The target is a GNAT family acetyltransferase from Methanobrevibacter.

Target sequence: METILTNEKDERFIELSNELNNEYYSNIGEDSLKYLDYNTLEDPHVVLLVLNWGNPIACASYRIFDEQSVEIRRVYVKKRYRNKKIAYKLVKALEKLAMENNFKYSIIETGSENMAAINLYKKLGYEKIDNFGFFKDDDACICMRKEFKTLIF

Starting nanobody, numbered sequentially rather than by an antibody scheme: QVQLQESGGGLVQPGGSLRLSCAASGDFNSNSTVGWYRQAPGHQRELVAVKGRFGPPTYTESVKGRFTISRDNARKMVYLQMNSLKPEDTAVYYCNALVATFKGLDVEYYNYWGQGTQVTVSS

Computed backbone of the complex, before any changes:
């Protein structure tokens, strides 16, 4: 497996992001449309792609949420490659990249029914917070946040 | 691997200006943190300026307002514009890049250094 550090304009990432959208639609149907593409890829993203024999199999990204925070987005692993800790390791790597760029917090949002995502982020040390922005007052979504720990010497 | 090569050093009078350039090659990317350090004889190497991909650059106190770091990611270039030079700015200036490298799914950071370029500000 090879990991590539790229950006939001990489067509392999866009293709995986579209697969994620299609899976979302397959799981919850038209209810997914109200969340529509507020996952726009127009703003700068730090993107990780995983290639297996040159084929894109997983991605994860972050964008700037605010002066101190990044938002992790578009975490996707193709079905046949799941349960191999790929998503966990990609998010860990994004956190390291964000810490190197002096961000202090990482934020995510996911569907309240998405137990796999919720459990993943709990294992990564994320805690539930009040919904924000677009997701304010949306009971179908859960928002979570992690504070990056300062290294103790 | 990343290779860094500085240019633009030289002899200048107090109050003058110089622009240092650093050409990067190899696995350099836009997510690297870049910087300039300097070392005067008898002193430890000290930070001058650093710039990540996002956010404002950071400068050591003695150069604030006089020096400006910039980068051109498309050309893989890093610059230091030095204005209002003083004799105490005399040093060898080093380009630095802190580069993320992946081994499988794990990320590690490596520092790369140029060979340095001499800046001499005559009194």

All structures and binding effects described here are computed, not measured.

With V107W in the binder's CDR3 loop, the first mutant is predicted to fall far short of the starting design. V107 rests against A93 and K96 on a target helix, whereas the tryptophan mutant cannot be placed on the target with any confidence. The likely problem is size, with too little room against the helix for an indole ring. The starting sequence remains the working design.

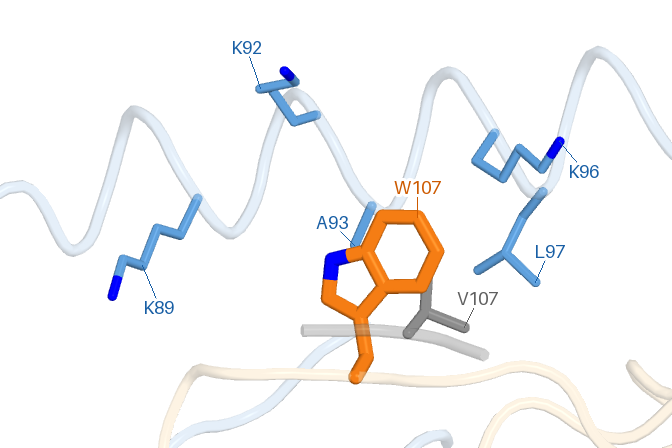
V107W, with the old side chain in gray, the new one in orange, and target residues K89, K92, A93, K96 and L97 in blue. Only one of the repeated predictions is pictured each time, with dashes for its possible hydrogen bonds; the text counts only contacts that most of the models share.

If the binder is edited by Y109L, also in CDR3, it is expected to bind less strongly. The tyrosine lies against target E100. Leucine keeps that contact and reaches target K96, while binder F54 picks up target P44. These contacts do not explain the decline, though a flat ring may cover the helix better than a branched chain.

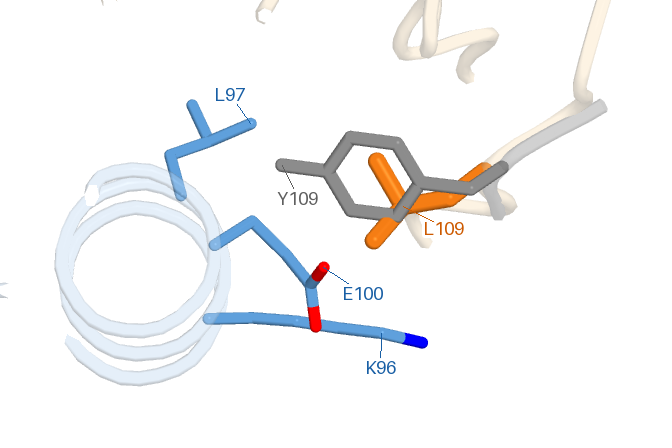
Y109L beside target K96, L97 and E100.

The mutant carrying the CDR3 edits L98R and D106E is predicted to perform better than the working design. L98 simply leans on target E100, but arginine adds a salt bridge to its carboxylate. Binder D106 has no stable partner, and the longer glutamate only grazes target K89. The salt bridge is the more obvious explanation, but neither edit is tested alone. Both enter the working design.

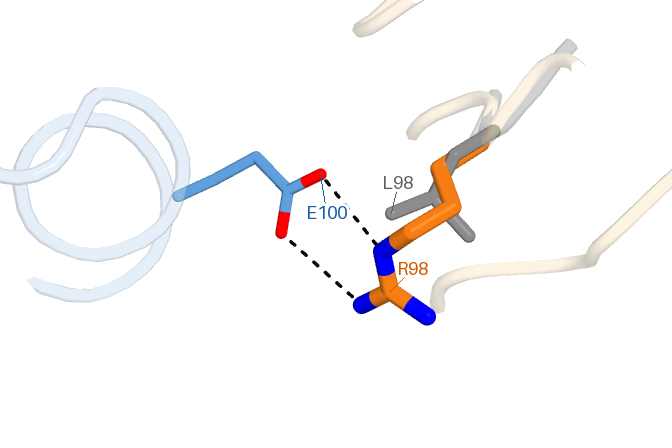
L98R beside target E100.

What R98E and F102Q do together is sharply reduce predicted binding. In the working design, R98 pairs with target E100, and F102 in CDR3 lies across target strand residues T3 and L48 and helix residue A93. The mutant has no reliable placement. One edit would put an acid beside an acid and the other a polar amide on a largely nonpolar patch, so either could be responsible. Both are dropped.

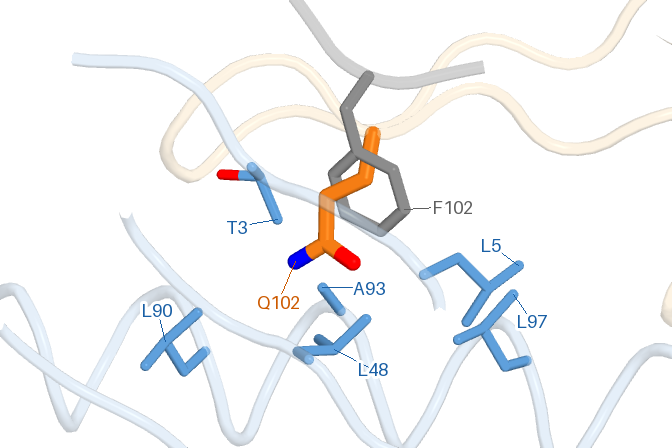
F102Q, laid onto the earlier design's pose, with target T3, L5, L48, L90, A93 and L97.

For predicted binding, combining F102Y with L105M in CDR3 is very harmful. Binder L105 normally nestles among target V50, I86 and K89, near the patch under F102, and again the mutant yields no trustworthy pose. The edits look conservative, but a hydroxyl can be costly to bury, and methionine is longer and more flexible than leucine. Their effects cannot be separated here.

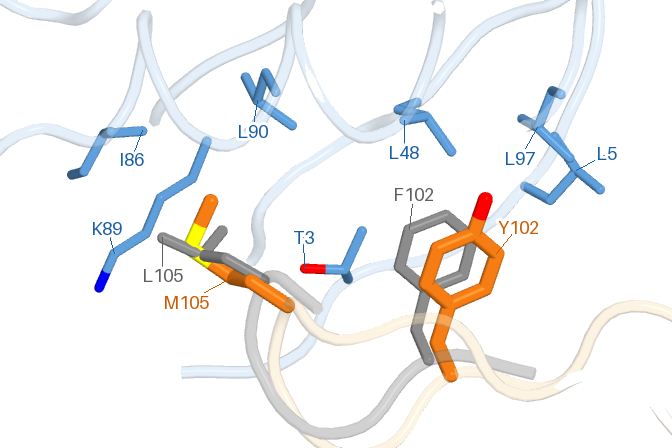
L105M and F102Y among target T3, L5, L48, I86, K89, L90 and L97.

With L105A alone in place, the modelled binder does far worse than the working design. Alanine still touches target K89 but no longer reaches V50 or I86. Binder V107 also loses target A93, although F54 gains target P44. This single edit suggests that leucine fills a hydrophobic hollow between strand and helix and steadies the neighboring part of the loop.

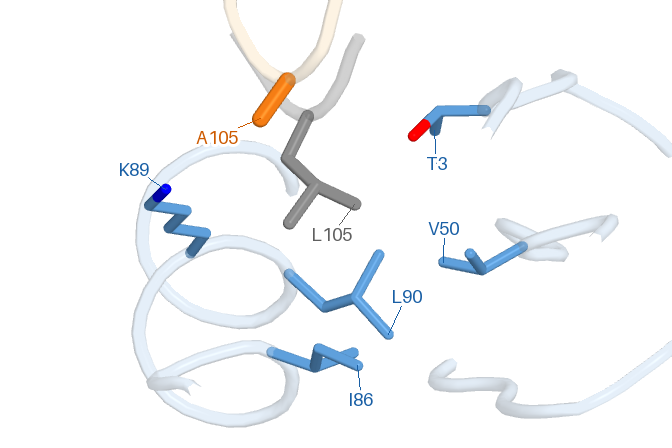
L105A with target T3, V50, I86, K89 and L90.

Edited by V107L, the binder is expected to bind about as strongly as before. Leucine retains valine's contacts with target A93 and K96 and extends to L97, while binder E106 forms a salt bridge to target K89. The position apparently accepts a modest increase in size, though not tryptophan's bulk. The added contacts bring no clear advantage, and the working design keeps valine.

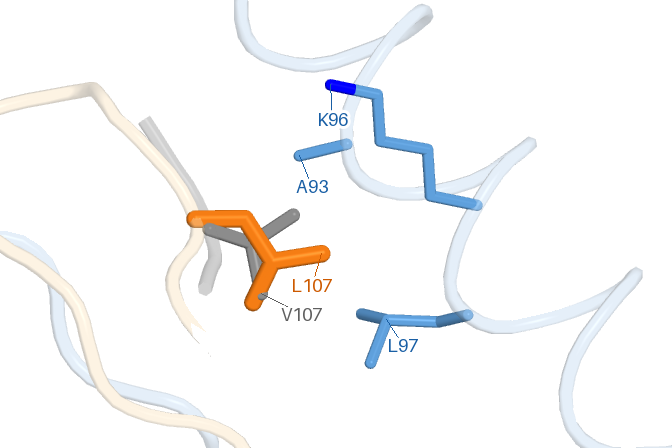
V107L against target A93, K96 and L97.

Against the target, the Y109R mutant is predicted to perform far worse. In the current working design, Y109 spreads over target K96, L97 and E100. Arginine makes a salt bridge to E100 but gives up L97. Elsewhere, the hydrogen bonds from binder T33 to target E100 and from the binder R53 backbone to target N101 disappear, and binder F54 leaves target F103. New contacts with target T6, E8 and P44 suggest that the binder has shifted. With R98 already paired to E100, another positive charge may be poor compensation for the ring.

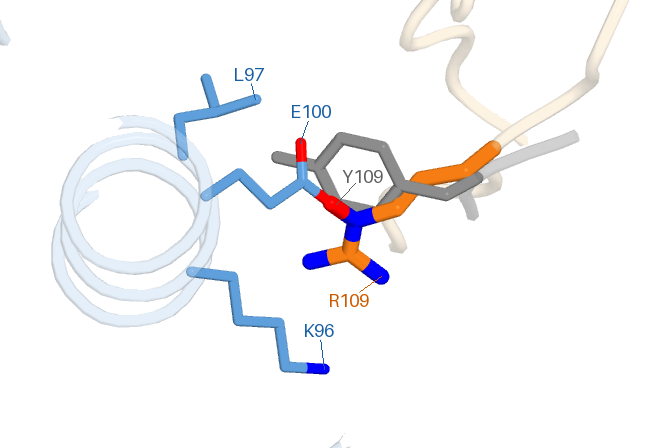
Y109R beside target K96, L97 and E100.

The joint effect of G52R in CDR2 and Y109F is a large boost in predicted binding. Glycine hardly reaches target N101, whereas arginine lies against it and donates a hydrogen bond to the backbone of target E100. Carbonyls near the end of a helix often have spare capacity for such bonds. F109 covers target K96, L97 and E100 just as tyrosine does, and binder T33 loses its hydrogen bond to E100. The new contacts point toward R52, but this mutant cannot apportion the gain. Both edits are carried forward.

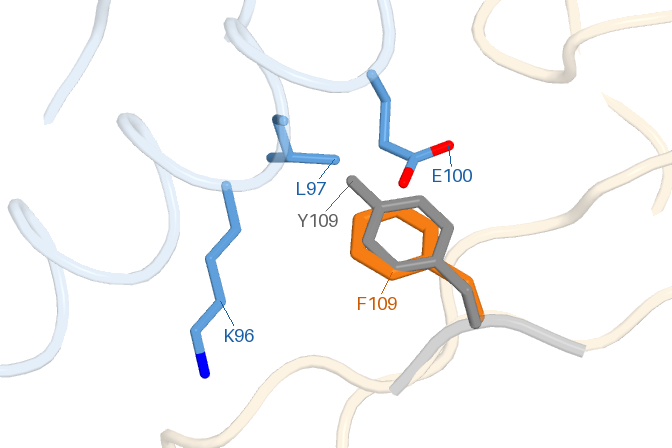
Y109F beside target K96, L97 and E100.

Pairing R98P with F102R is computed to be very damaging to binding. The binder adopts a different pose, without its salt bridge to target E100. P98 now meets target I64, D66 and E67. R102 abandons the T3, L48 and A93 patch for target E8, K9 and P44, pairing with E8 but sitting near the like charge of K9. These contacts belong to another arrangement and say little about which edit undoes the original one.

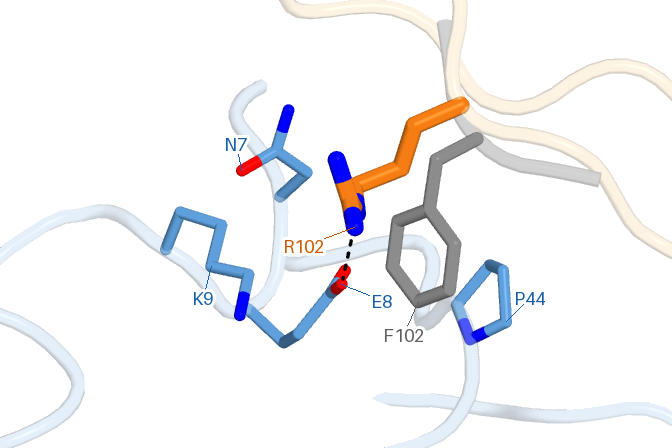
F102R, with the old binder laid onto the new pose, near target N7, E8, K9 and P44.

With F54K in CDR2 and F102L in place, the binder is predicted to underperform the working design by a wide margin. F54 sits among the hydrophobic target residues V46, I64 and F103, and its backbone bonds to target N101. Lysine retains only F103 and finds a hydrogen bond to the backbone of target E67. L102 keeps target T3 and L48 but loses A93, while binder L105 and V107 gain target L90 and L97, respectively. Removing a ring from a hydrophobic cluster is a plausible cause, though F54K is not isolated.

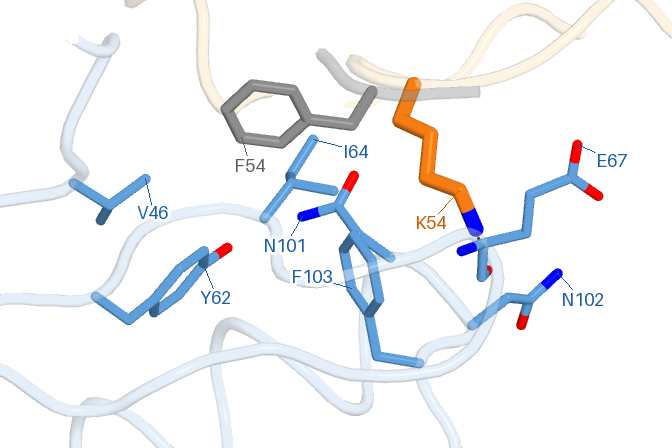
F54K with target V46, Y62, I64, E67, N101, N102 and F103.

If the binder takes the CDR3 edits T101V and N111D, it is expected to bind about equally well. Neither position has a lasting contact with the target before or after, which probably explains why losing a hydroxyl and adding a charge matter so little. Neither edit is kept.

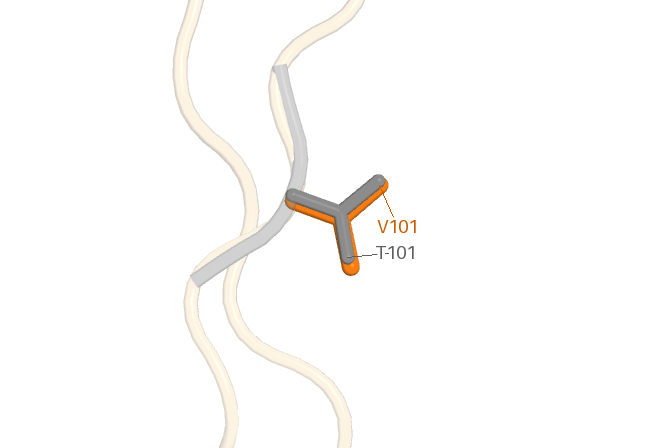
T101V, with no target residue near enough to be drawn.

The R52D mutant performs worse than the working design in the prediction. Aspartate still touches target N101 but cannot donate arginine's hydrogen bond to the target E100 backbone. The backbones of binder R53 and F54 also lose their bonds to N101, and F54 parts from target F103. This edit isolates position 52 and suggests that arginine helps hold CDR2 against the end of the helix, where a negative charge is unwelcome.

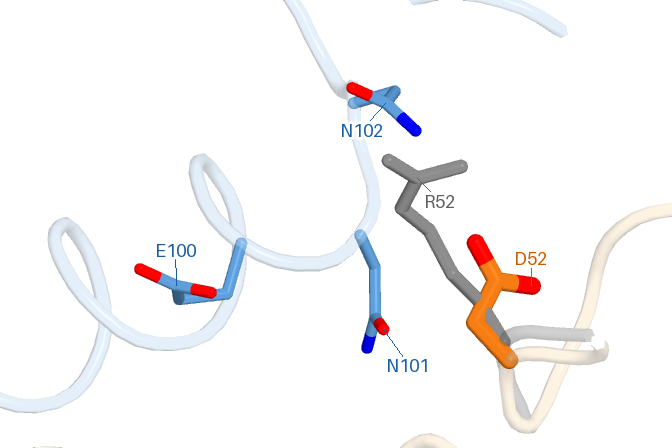
R52D beside target E100, N101 and N102.

What F102T does, basically, is leave predicted binding as it is. Threonine gives up target L48 and A93 but stays against T3 and hydrogen bonds to its backbone. Binder T33 regains its bond to target E100, and binder V107 trades packing against target K96 for a backbone hydrogen bond while reaching L97. These gains may offset the missing ring. Phenylalanine is therefore not indispensable, and the earlier paired edits cannot be blamed simply on its removal. The working design retains F102.

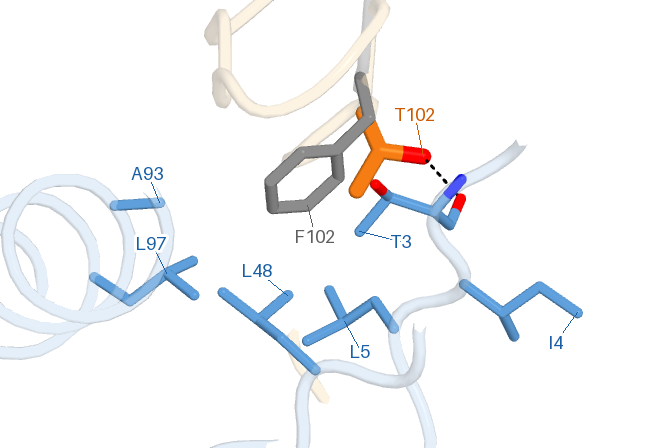
F102T with target T3, I4, L5, L48, A93 and L97.

For modelled binding, A100P in CDR3 is beneficial. Alanine only brushes target L5 and L97, whereas proline settles against both, and the hydrogen bond from binder T33 to target E100 returns. The ring offers more nonpolar surface to the leucines and may also stiffen the loop in a useful shape. The edit joins the working design.

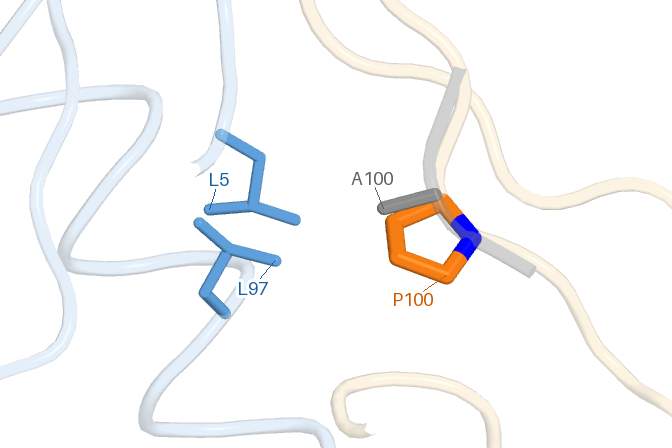
A100P beside target L5 and L97.

With P100I and F109R in place, predicted binding drops far below that of the working design. Isoleucine touches target L97 and E100 but loses L5. Arginine forms a salt bridge to target E100 at the expense of K96 and L97. Binder T33 loses its hydrogen bond and F54 loses target Y62, although binder E106 pairs with target K89. The result echoes Y109R, so the arginine is suspect, but removing proline may contribute.

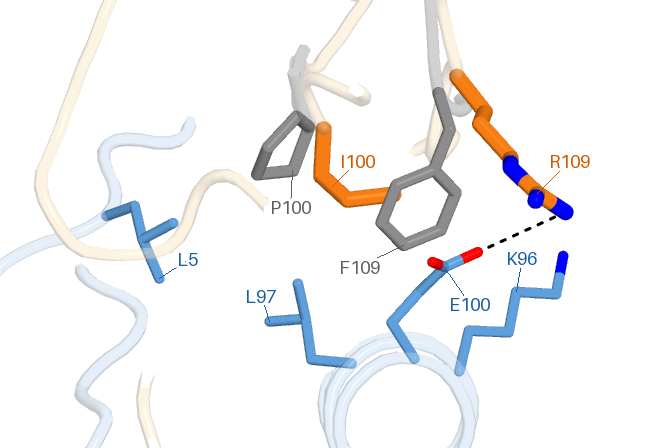
F109R and P100I with target L5, K96, L97 and E100.

Edited by N31H in CDR1 and T101V, the binder is expected to bind about as strongly as the working design. Histidine keeps asparagine's contact with target L5 and adds V46, but binder P100 loses L5, so the changes may cancel. Binder position 101 again makes no stable contact. Neither edit is adopted.

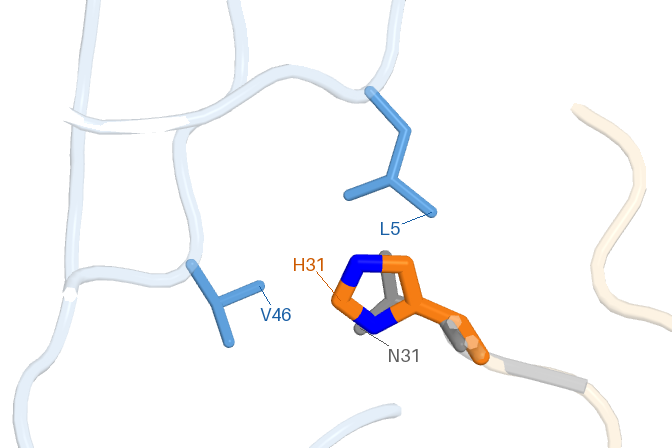
N31H beside target L5 and V46.

The best design overall carries G52R, L98R, A100P, D106E and Y109F. It is predicted to bind far better than the starting nanobody, and its interface is modelled with confidence.

Final sequence: QVQLQESGGGLVQPGGSLRLSCAASGDFNSNSTVGWYRQAPGHQRELVAVKRRFGPPTYTESVKGRFTISRDNARKMVYLQMNSLKPEDTAVYYCNARVPTFKGLEVEFYNYWGQGTQVTVSS

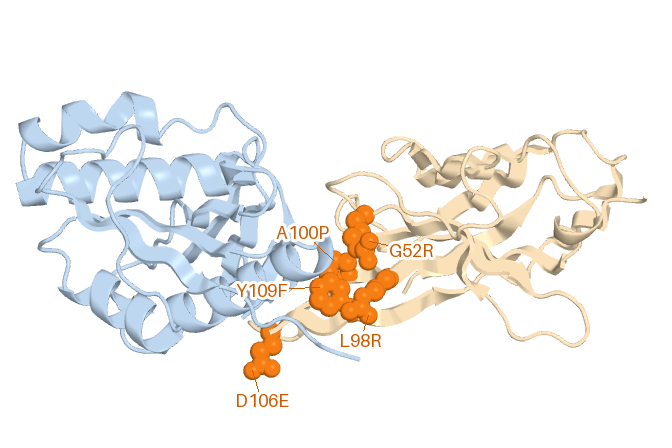
The whole final complex, with the target in pale blue, the binder in pale orange, and side chains that differ from the start as orange spheres.

The predictions favor a binder that combines polar contacts around target E100 and N101 with well-fitted nonpolar side chains nearby. Arginine at binder position 98 pairs with the E100 side chain, which also accepts a hydrogen bond from T33. Arginine at 52 bonds to the E100 backbone, while the backbones of binder R53 and F54 engage N101.

For packing, they favor phenylalanine at binder position 54 against target V46, Y62, I64 and F103, proline at 100 against target L5 and L97, and leucine at 105 against target V50 and I86. Along the target helix, binder position 107 suits valine or leucine, and 109 suits an aromatic ring. Position 102 accepts either phenylalanine's packing or threonine's hydrogen bond.

The edits to avoid, on these predictions, are great bulk at 107, a very short side chain at 105, an acid at 52, and leucine or arginine in place of the ring at 109, even when that buys a salt bridge. Lysine at 54 and glutamate or proline at 98 also look unfavorable, though that evidence comes only from paired edits.